Shaping a minibinder against a bacterial polynucleotide kinase

The target was a bacterial polynucleotide kinase, or possibly one domain of it. The site was a helix and its neighboring strands and loops, offering a mix of charged and hydrophobic side chains.

The target sequence: MDGWIGVDLDGTLAHLGGYKGMDFIGSPITVMVNRVKRWLELGIRVKILTARVADDPDGHNKKVIEAYLKQHVGQVLEITCQKDMNMFELWDDRCVQVVKNTGLRVGEERRIHTREAAAR

The starting binder, 66 residues long: SKMAGLSEEEFKKEFKKWKKKNKKKFKKALKNGELDKSEFPGVETEEDFDDEYDHMYEIRIMIMRQ

Predicted complex (target, then binder):
């Protein structure tokens, strides 16, 4: 199976309290770790999608993240800074979900519909 | 995971067992007032539980068919 769920690290899987260097990753967010564990139990492929490996020529940042994953998730996951056509879902604290083919944020149509109904 | 290599038919059977097992845990925790939000993220009712777990099923099937 080629499809995967992308999960951001800082602010999504790990607490983000401020920049403390590339060797530091915050404590695990238990809710999100348990979601990841559930997906892995179902045989769903999960990748950590993080800017930390965007400029990582010696692989040091990747190794720090791998150790974190072993400790808190119980296994190493794939780590990337790039989407591909097989990313099925993205979990990220810094994204805005849009309704497909509309350019509208999720919930914007509902607000417009609600205002029209109320104006009657 | 033992489910990673299953056919769609095999996965359906194993998912039903897995969902049922987790639903028993959820219902017991809910009845006892001991529901752990980290263990059942986004789930407060049996309807929430079914929606969340059925969505996970749909994801796994859609990824398999891709």
């Amino acid at each position: 199976m080629d499809g995967w769920i992308g999960v951001d690290l800082d602010g999504t899987l790990a607490h983000l309290g401020g920049y403390k260097g590339m060797d530091f990753i915050g404590s695990p967010i238990t809710v999100m770790v348990n979601r990841v564990k559930r997906w892995l139990e179902l045989g769903i492929r999960v990748k950590i999608l993080t800017a930390r490996v965007a400029d990582d020529p010696d692989g040091h940042n990747k190794k720090v993240i791998e150790a974190y994953l072993k400790q808190h998730v119980g296994q190493v996951l794939e780590i990337t800074c790039q989407k591909d056509m097989n990313m099925f879902e993205l979990w990220d604290d810094r994204c805005v979900q849009v309704v497909k083919n509309t350019g509208l944020r999720v919930g914007e149509e509902r607000r417009i519909h609600t205002r029209e109904a109320a104006a009657r | 995971s033992k489910m990673a290599g299953l056919s769609e038919e095999e996965f359906k059977k194993e998912f039903k067992k897995w969902k049922k097992k987790n639903k028993k845990k959820f219902k017991k925790a809910l009845k006892n007032g001991e529901l752990d939000k980290s263990e059942f993220p986004g789930v407060e009712t049996e309807e929430d539980f079914d929606d969340e777990y059925d969505h996970m099923y749909e994801i796994r099937i859609m990824i398999m068919r891709q």

All structures and binding changes here were computed, and none was measured.

At the start, the binder's N-terminal loop and first helix gathered around target Glu41 and Leu42. Its middle loop lay beside target Val31 to Arg38, and its second helix ran from target Arg35 toward Phe88 and Glu89. Each candidate carried mutations in the binder and was compared with the parent sequence, the best design up to that point.

With Lys37Leu+Phe40Glu+Pro41Ala, predicted binding was essentially unchanged, and the parent sequence stayed. In the middle loop, Glu40 formed a salt bridge with target Arg38, while Ala41 gave up the proline's packing on target Val31 and Arg35. Gains and losses may have cancelled.

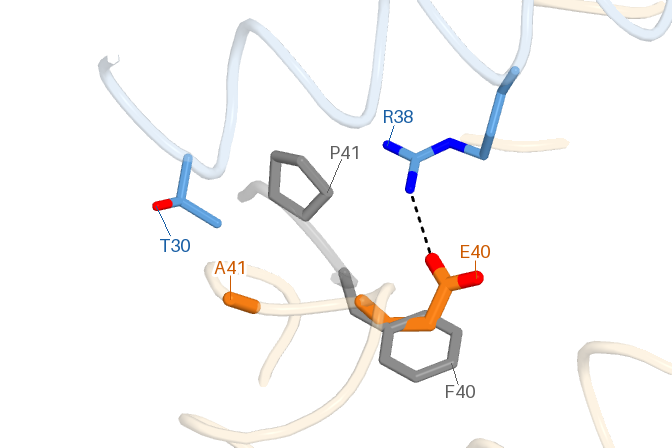
Pro41Ala and Phe40Glu near target Thr30 and Arg38, with the old binder laid onto the new pose, old side chains gray, new ones orange and target residues blue. Here and below, any dashes link polar atoms that lie close in one sampled model; the text goes by what most predictions agree on, which may be fewer bonds.

Met3Ala+Lys37Phe+Glu52Asp ranked far worse. The parent's Met3 had rested on target Leu42, and its Glu52 had paired with target Arg35. Shortening both might have cost those contacts, but no reliable pose emerged to show it.

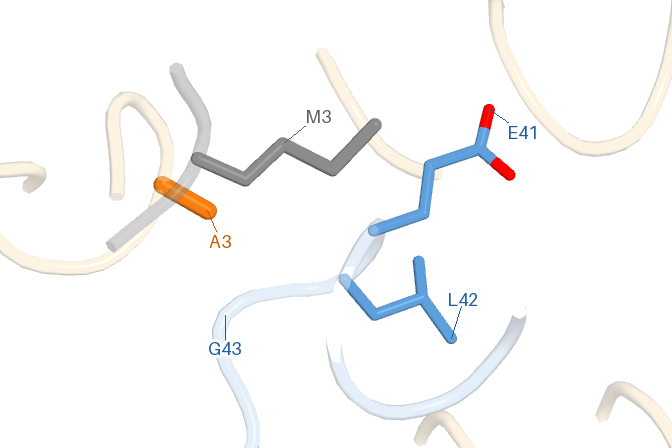
Met3Ala beside target Glu41, Leu42 and Gly43.

The predicted effect of Phe11Tyr+Glu39Arg+Glu52Asn was negative. Tyr11, in the first helix, still lay against target Leu42, but the other mutations removed salt bridges to target Arg38 and Arg35. Losing two acids and adding an arginine probably suited this positive patch poorly.

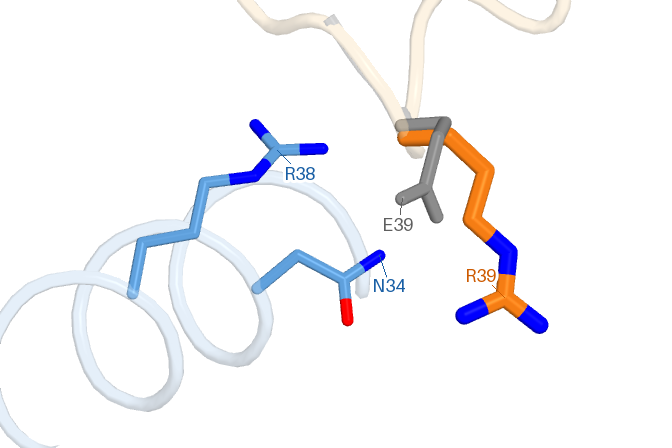
Glu39Arg with target Asn34 and Arg38.

Met3Arg+Phe11Gly+Glu39Asp was predicted to impair binding severely. The placement of the binder was too uncertain to read contacts. Two hydrophobic partners of target Leu42 had been replaced, and glycine may also have loosened the first helix.

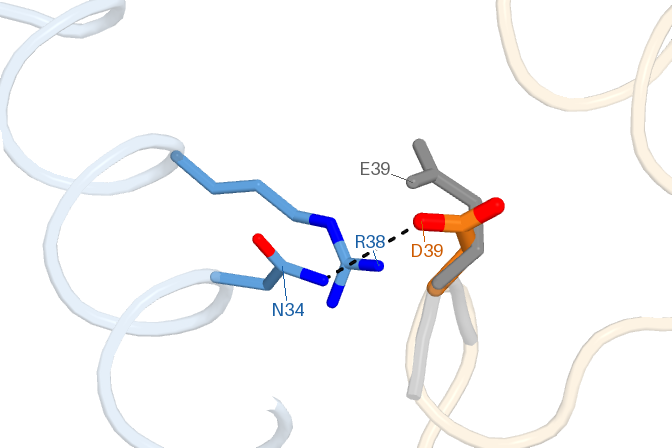
Glu39Asp with target Asn34 and Arg38.

For Phe11Leu+Glu52Gln+Arg60Tyr, predicted binding was much weaker. Leu11 no longer held target Leu42, and neutral Gln52 only grazed target Arg35. In the second helix, Tyr60 packed against target Leu42 and Ile44 but lacked the arginine's hydrogen bond to the Leu42 backbone.

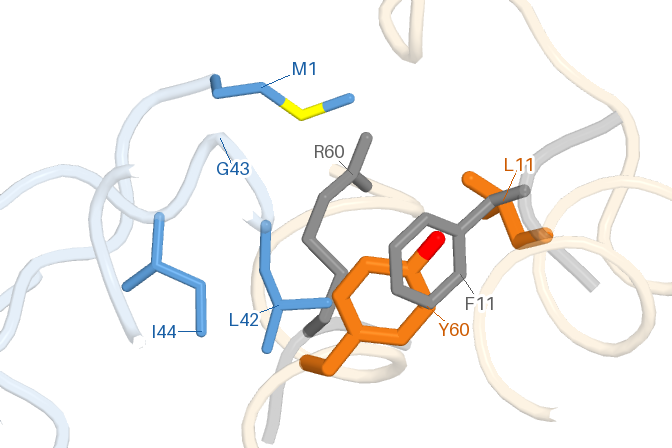
Arg60Tyr and Phe11Leu around target Met1, Leu42, Gly43 and Ile44.

Met3Phe+Pro41Gly+Met56Pro ranked far below the parent sequence and gave no dependable pose. Met56 had packed against target Trp39 and Leu42 from within the second helix. Proline, which cannot donate a backbone hydrogen bond, may have disrupted that helix.

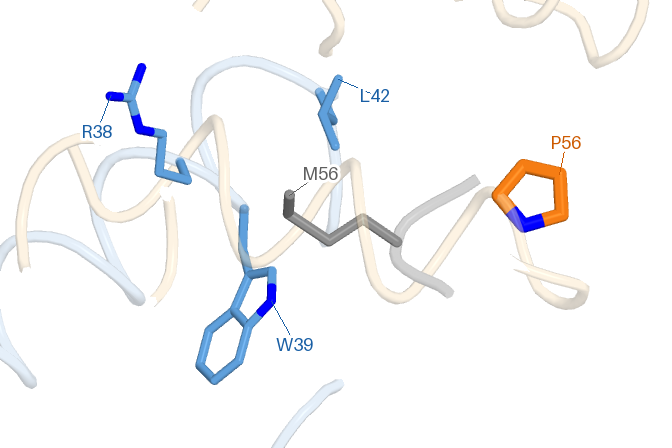
Met56Pro near target Arg38, Trp39 and Leu42, with the variant laid onto the earlier design's pose.

Met3Phe+Pro41Ala+Ile59Met ranked better and became the parent sequence. Phe3 covered target Glu41 as well as Leu42. The longer, flexible Met59 reached target Ile5 while keeping contact with Glu89. Ala41 touched the target only lightly, but binder Glu52 gained a second salt bridge, to target Arg38. Any of these could have contributed.

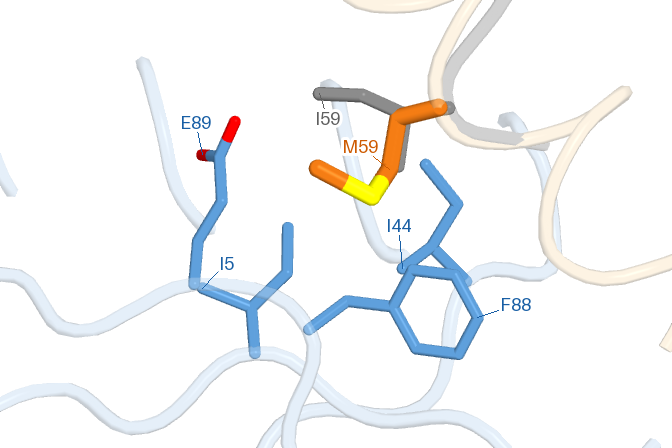
Ile59Met among target Ile5, Ile44, Phe88 and Glu89.

Ser7Asn+Met56Ala was predicted to improve binding, and both mutations were carried forward. Position 7, in the N-terminal loop, had no stable contact before or after. Ala56 surrendered most of the methionine's packing on target Arg38, Trp39 and Leu42, while binder Gln66 gained hydrogen bonds to target Asn86 and the Gly3 backbone. Perhaps a small, helix-friendly residue let the second helix settle differently.

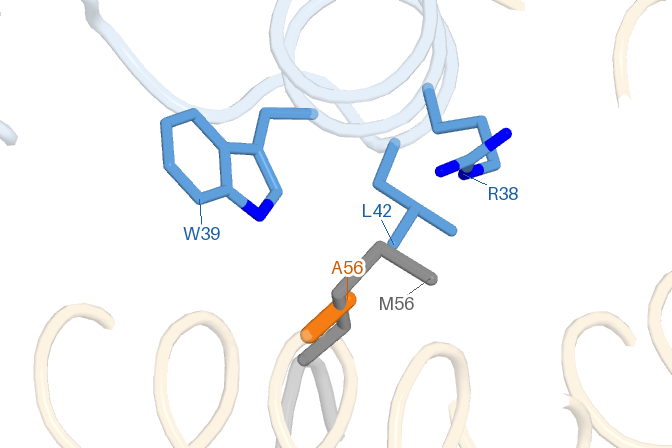
Met56Ala facing target Arg38, Trp39 and Leu42.

Predicted binding was reduced with Phe3His+Met59Gly. His3 kept its packing and added hydrogen bonds to target Glu41, but Gly59 lost the methionine's hold on target Ile5, Phe88 and Glu89. That gap, or a less stable helix, plausibly outweighed the new bonds.

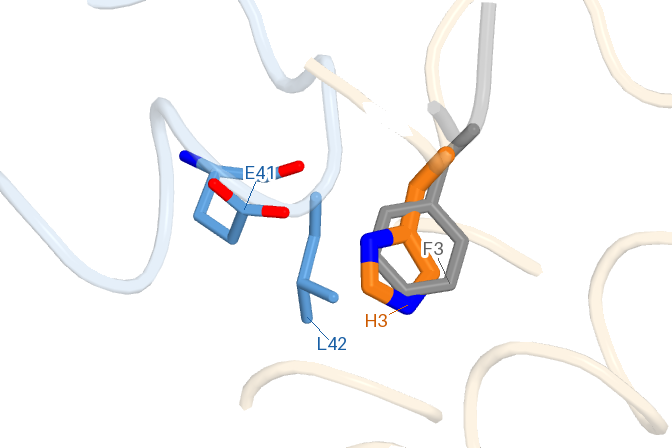
Phe3His against target Glu41 and Leu42.

Arg60Phe+Ile63Val had a strongly negative predicted effect. Val63, late in the second helix, still met target Gly3 and Phe88. Phe60 packed on target Leu42 and Ile44 but, like tyrosine earlier, made no hydrogen bond to the Leu42 backbone. Binder Gln66 also let go of target Asn86 and Phe88.

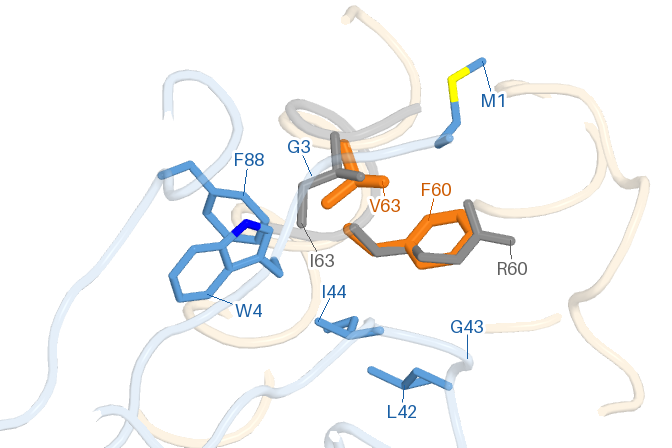
Ile63Val and Arg60Phe with target Met1, Gly3, Leu42, Ile44 and Phe88.

Phe3Ser+Glu39His+Met59Phe ranked worse. Ser3 traded packing on target Glu41 and Leu42 for hydrogen bonds to the target backbone, and His39 kept the backbone bonds that glutamate had made. Phe59 added target Trp4 and Ile44 to its neighbors, so broader contact there was not enough for this combination.

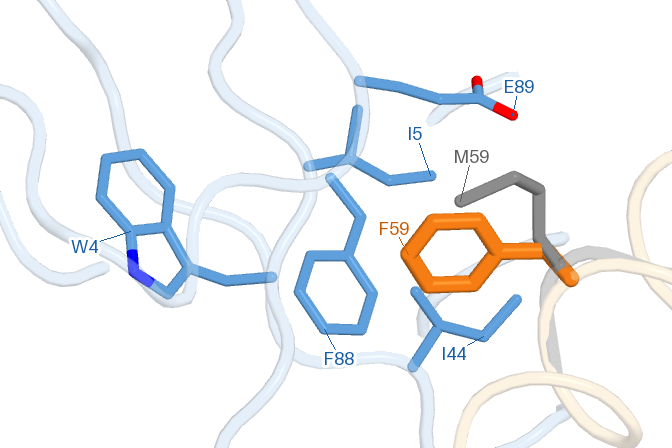
Met59Phe among target Trp4, Ile5, Ile44, Phe88 and Glu89.

Ser1Gly+Ala41Leu+Glu52Tyr left predicted binding much weaker. Gly1 lost a hydrogen bond to the backbone of target Glu41, while Leu41 gained packing on target Thr30 and Val31. Tyr52 still lay against target Arg35 and Arg38 but formed neither salt bridge, suggesting that these arginines needed charge as well as cover.

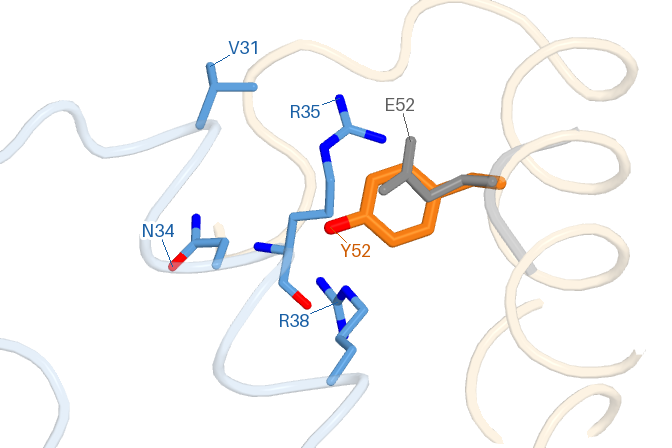
Glu52Tyr near target Val31, Asn34, Arg35 and Arg38.

With Ser1His+Glu39Leu+Met59His, predicted binding was sharply reduced. His1 swapped the bond to target Glu41 for contact with target Gly43, and Leu39 preserved its backbone bonds. His59 lost target Ile5 and bonded to target Glu89, which binder His55 released. A polar ring may have been a poor match for this partly hydrophobic spot.

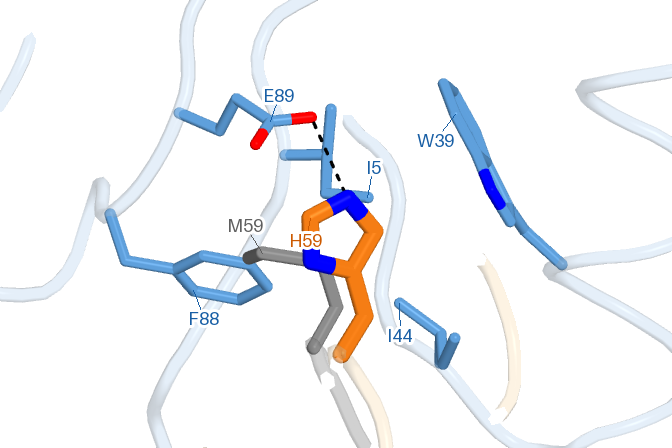
Met59His with target Ile5, Trp39, Ile44, Phe88 and Glu89.

Ser1Gly+Tyr53Trp+His55Gln was predicted to impair binding. In the second helix, Trp53 rested on target Arg38 as tyrosine had, but Gln55 failed to keep the hydrogen bond to target Glu89. Gly1 and binder Gln66 lost their bonds too, so the cost may have been spread across several polar contacts.

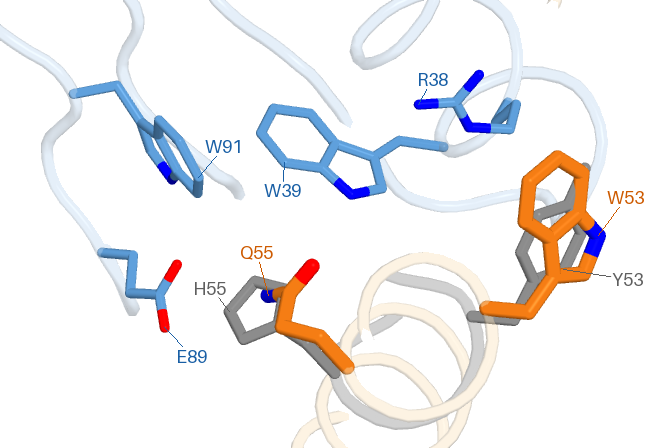
His55Gln and Tyr53Trp with target Arg38, Trp39, Glu89 and Trp91.

For Gly5Lys+Val43Leu+Tyr53Phe, predicted binding was stronger, and this candidate became the parent sequence. Neither loop residue, Lys5 or Leu43, had a lasting contact with the target, and Phe53 kept the tyrosine's packing on target Arg38. The contacts did not explain the gain.

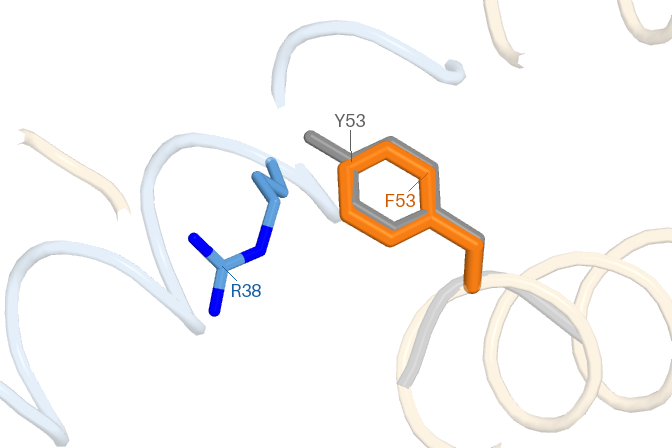
Tyr53Phe against target Arg38.

Phe11Trp+Glu52Gln+Arg60His ranked far worse. Trp11 stayed on target Leu42 and added a hydrogen bond to its backbone. Gln52, however, offered only a hydrogen bond to target Arg38 in place of two salt bridges. His60 retained packing on target Met1 and Ile44 but lost the bond to the Leu42 backbone.

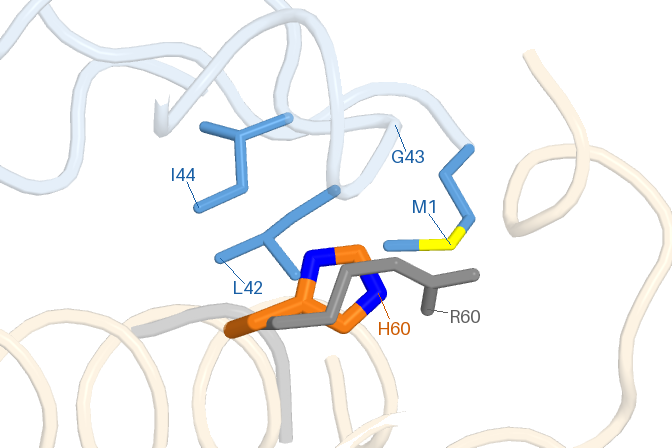
Arg60His with target Met1, Leu42, Gly43 and Ile44.

The best design overall carried Met3Phe+Gly5Lys+Ser7Asn+Pro41Ala+Val43Leu+Tyr53Phe+Met56Ala+Ile59Met. It ranked far better than the start, and its interface was predicted with confidence.

The final sequence: SKFAKLNEEEFKKEFKKWKKKNKKKFKKALKNGELDKSEFAGLETEEDFDDEFDHAYEMRIMIMRQ

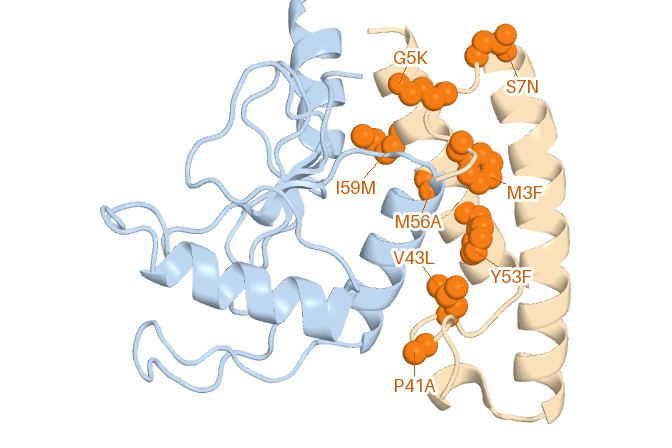
The whole final complex, with the target pale blue, the binder pale orange and side chains that differ from the start as orange spheres.

Because mutations always came in groups, what this target wants could only be inferred from patterns. The predictions favored hydrophobic cover for target Leu42, supplied by binder Phe3, Phe11 and Phe15, with Trp18 also bonding to target Glu41. Facing target Arg35 and Arg38, they favored glutamate at binder position 52, an aromatic ring at 53 and backbone hydrogen bonds from 39. At position 60 they favored arginine, reaching the target's Leu42 backbone. Every candidate that replaced Glu52 or Arg60 ranked worse.

Further along the second helix, the favored pattern was a small residue at 56, flexible methionine at 59 against target Ile5 and Phe88, and hydrophobic Met62 and Ile63 on that same Phe88. Binder Ser1, His55 and Gln66 added hydrogen bonds to target Glu41, Glu89 and Asn86, respectively. The predictions argued against glycine or proline within the helices, against stripping the cover from target Leu42, and against trading the charged anchors for neutral or aromatic side chains, even where the packing survived.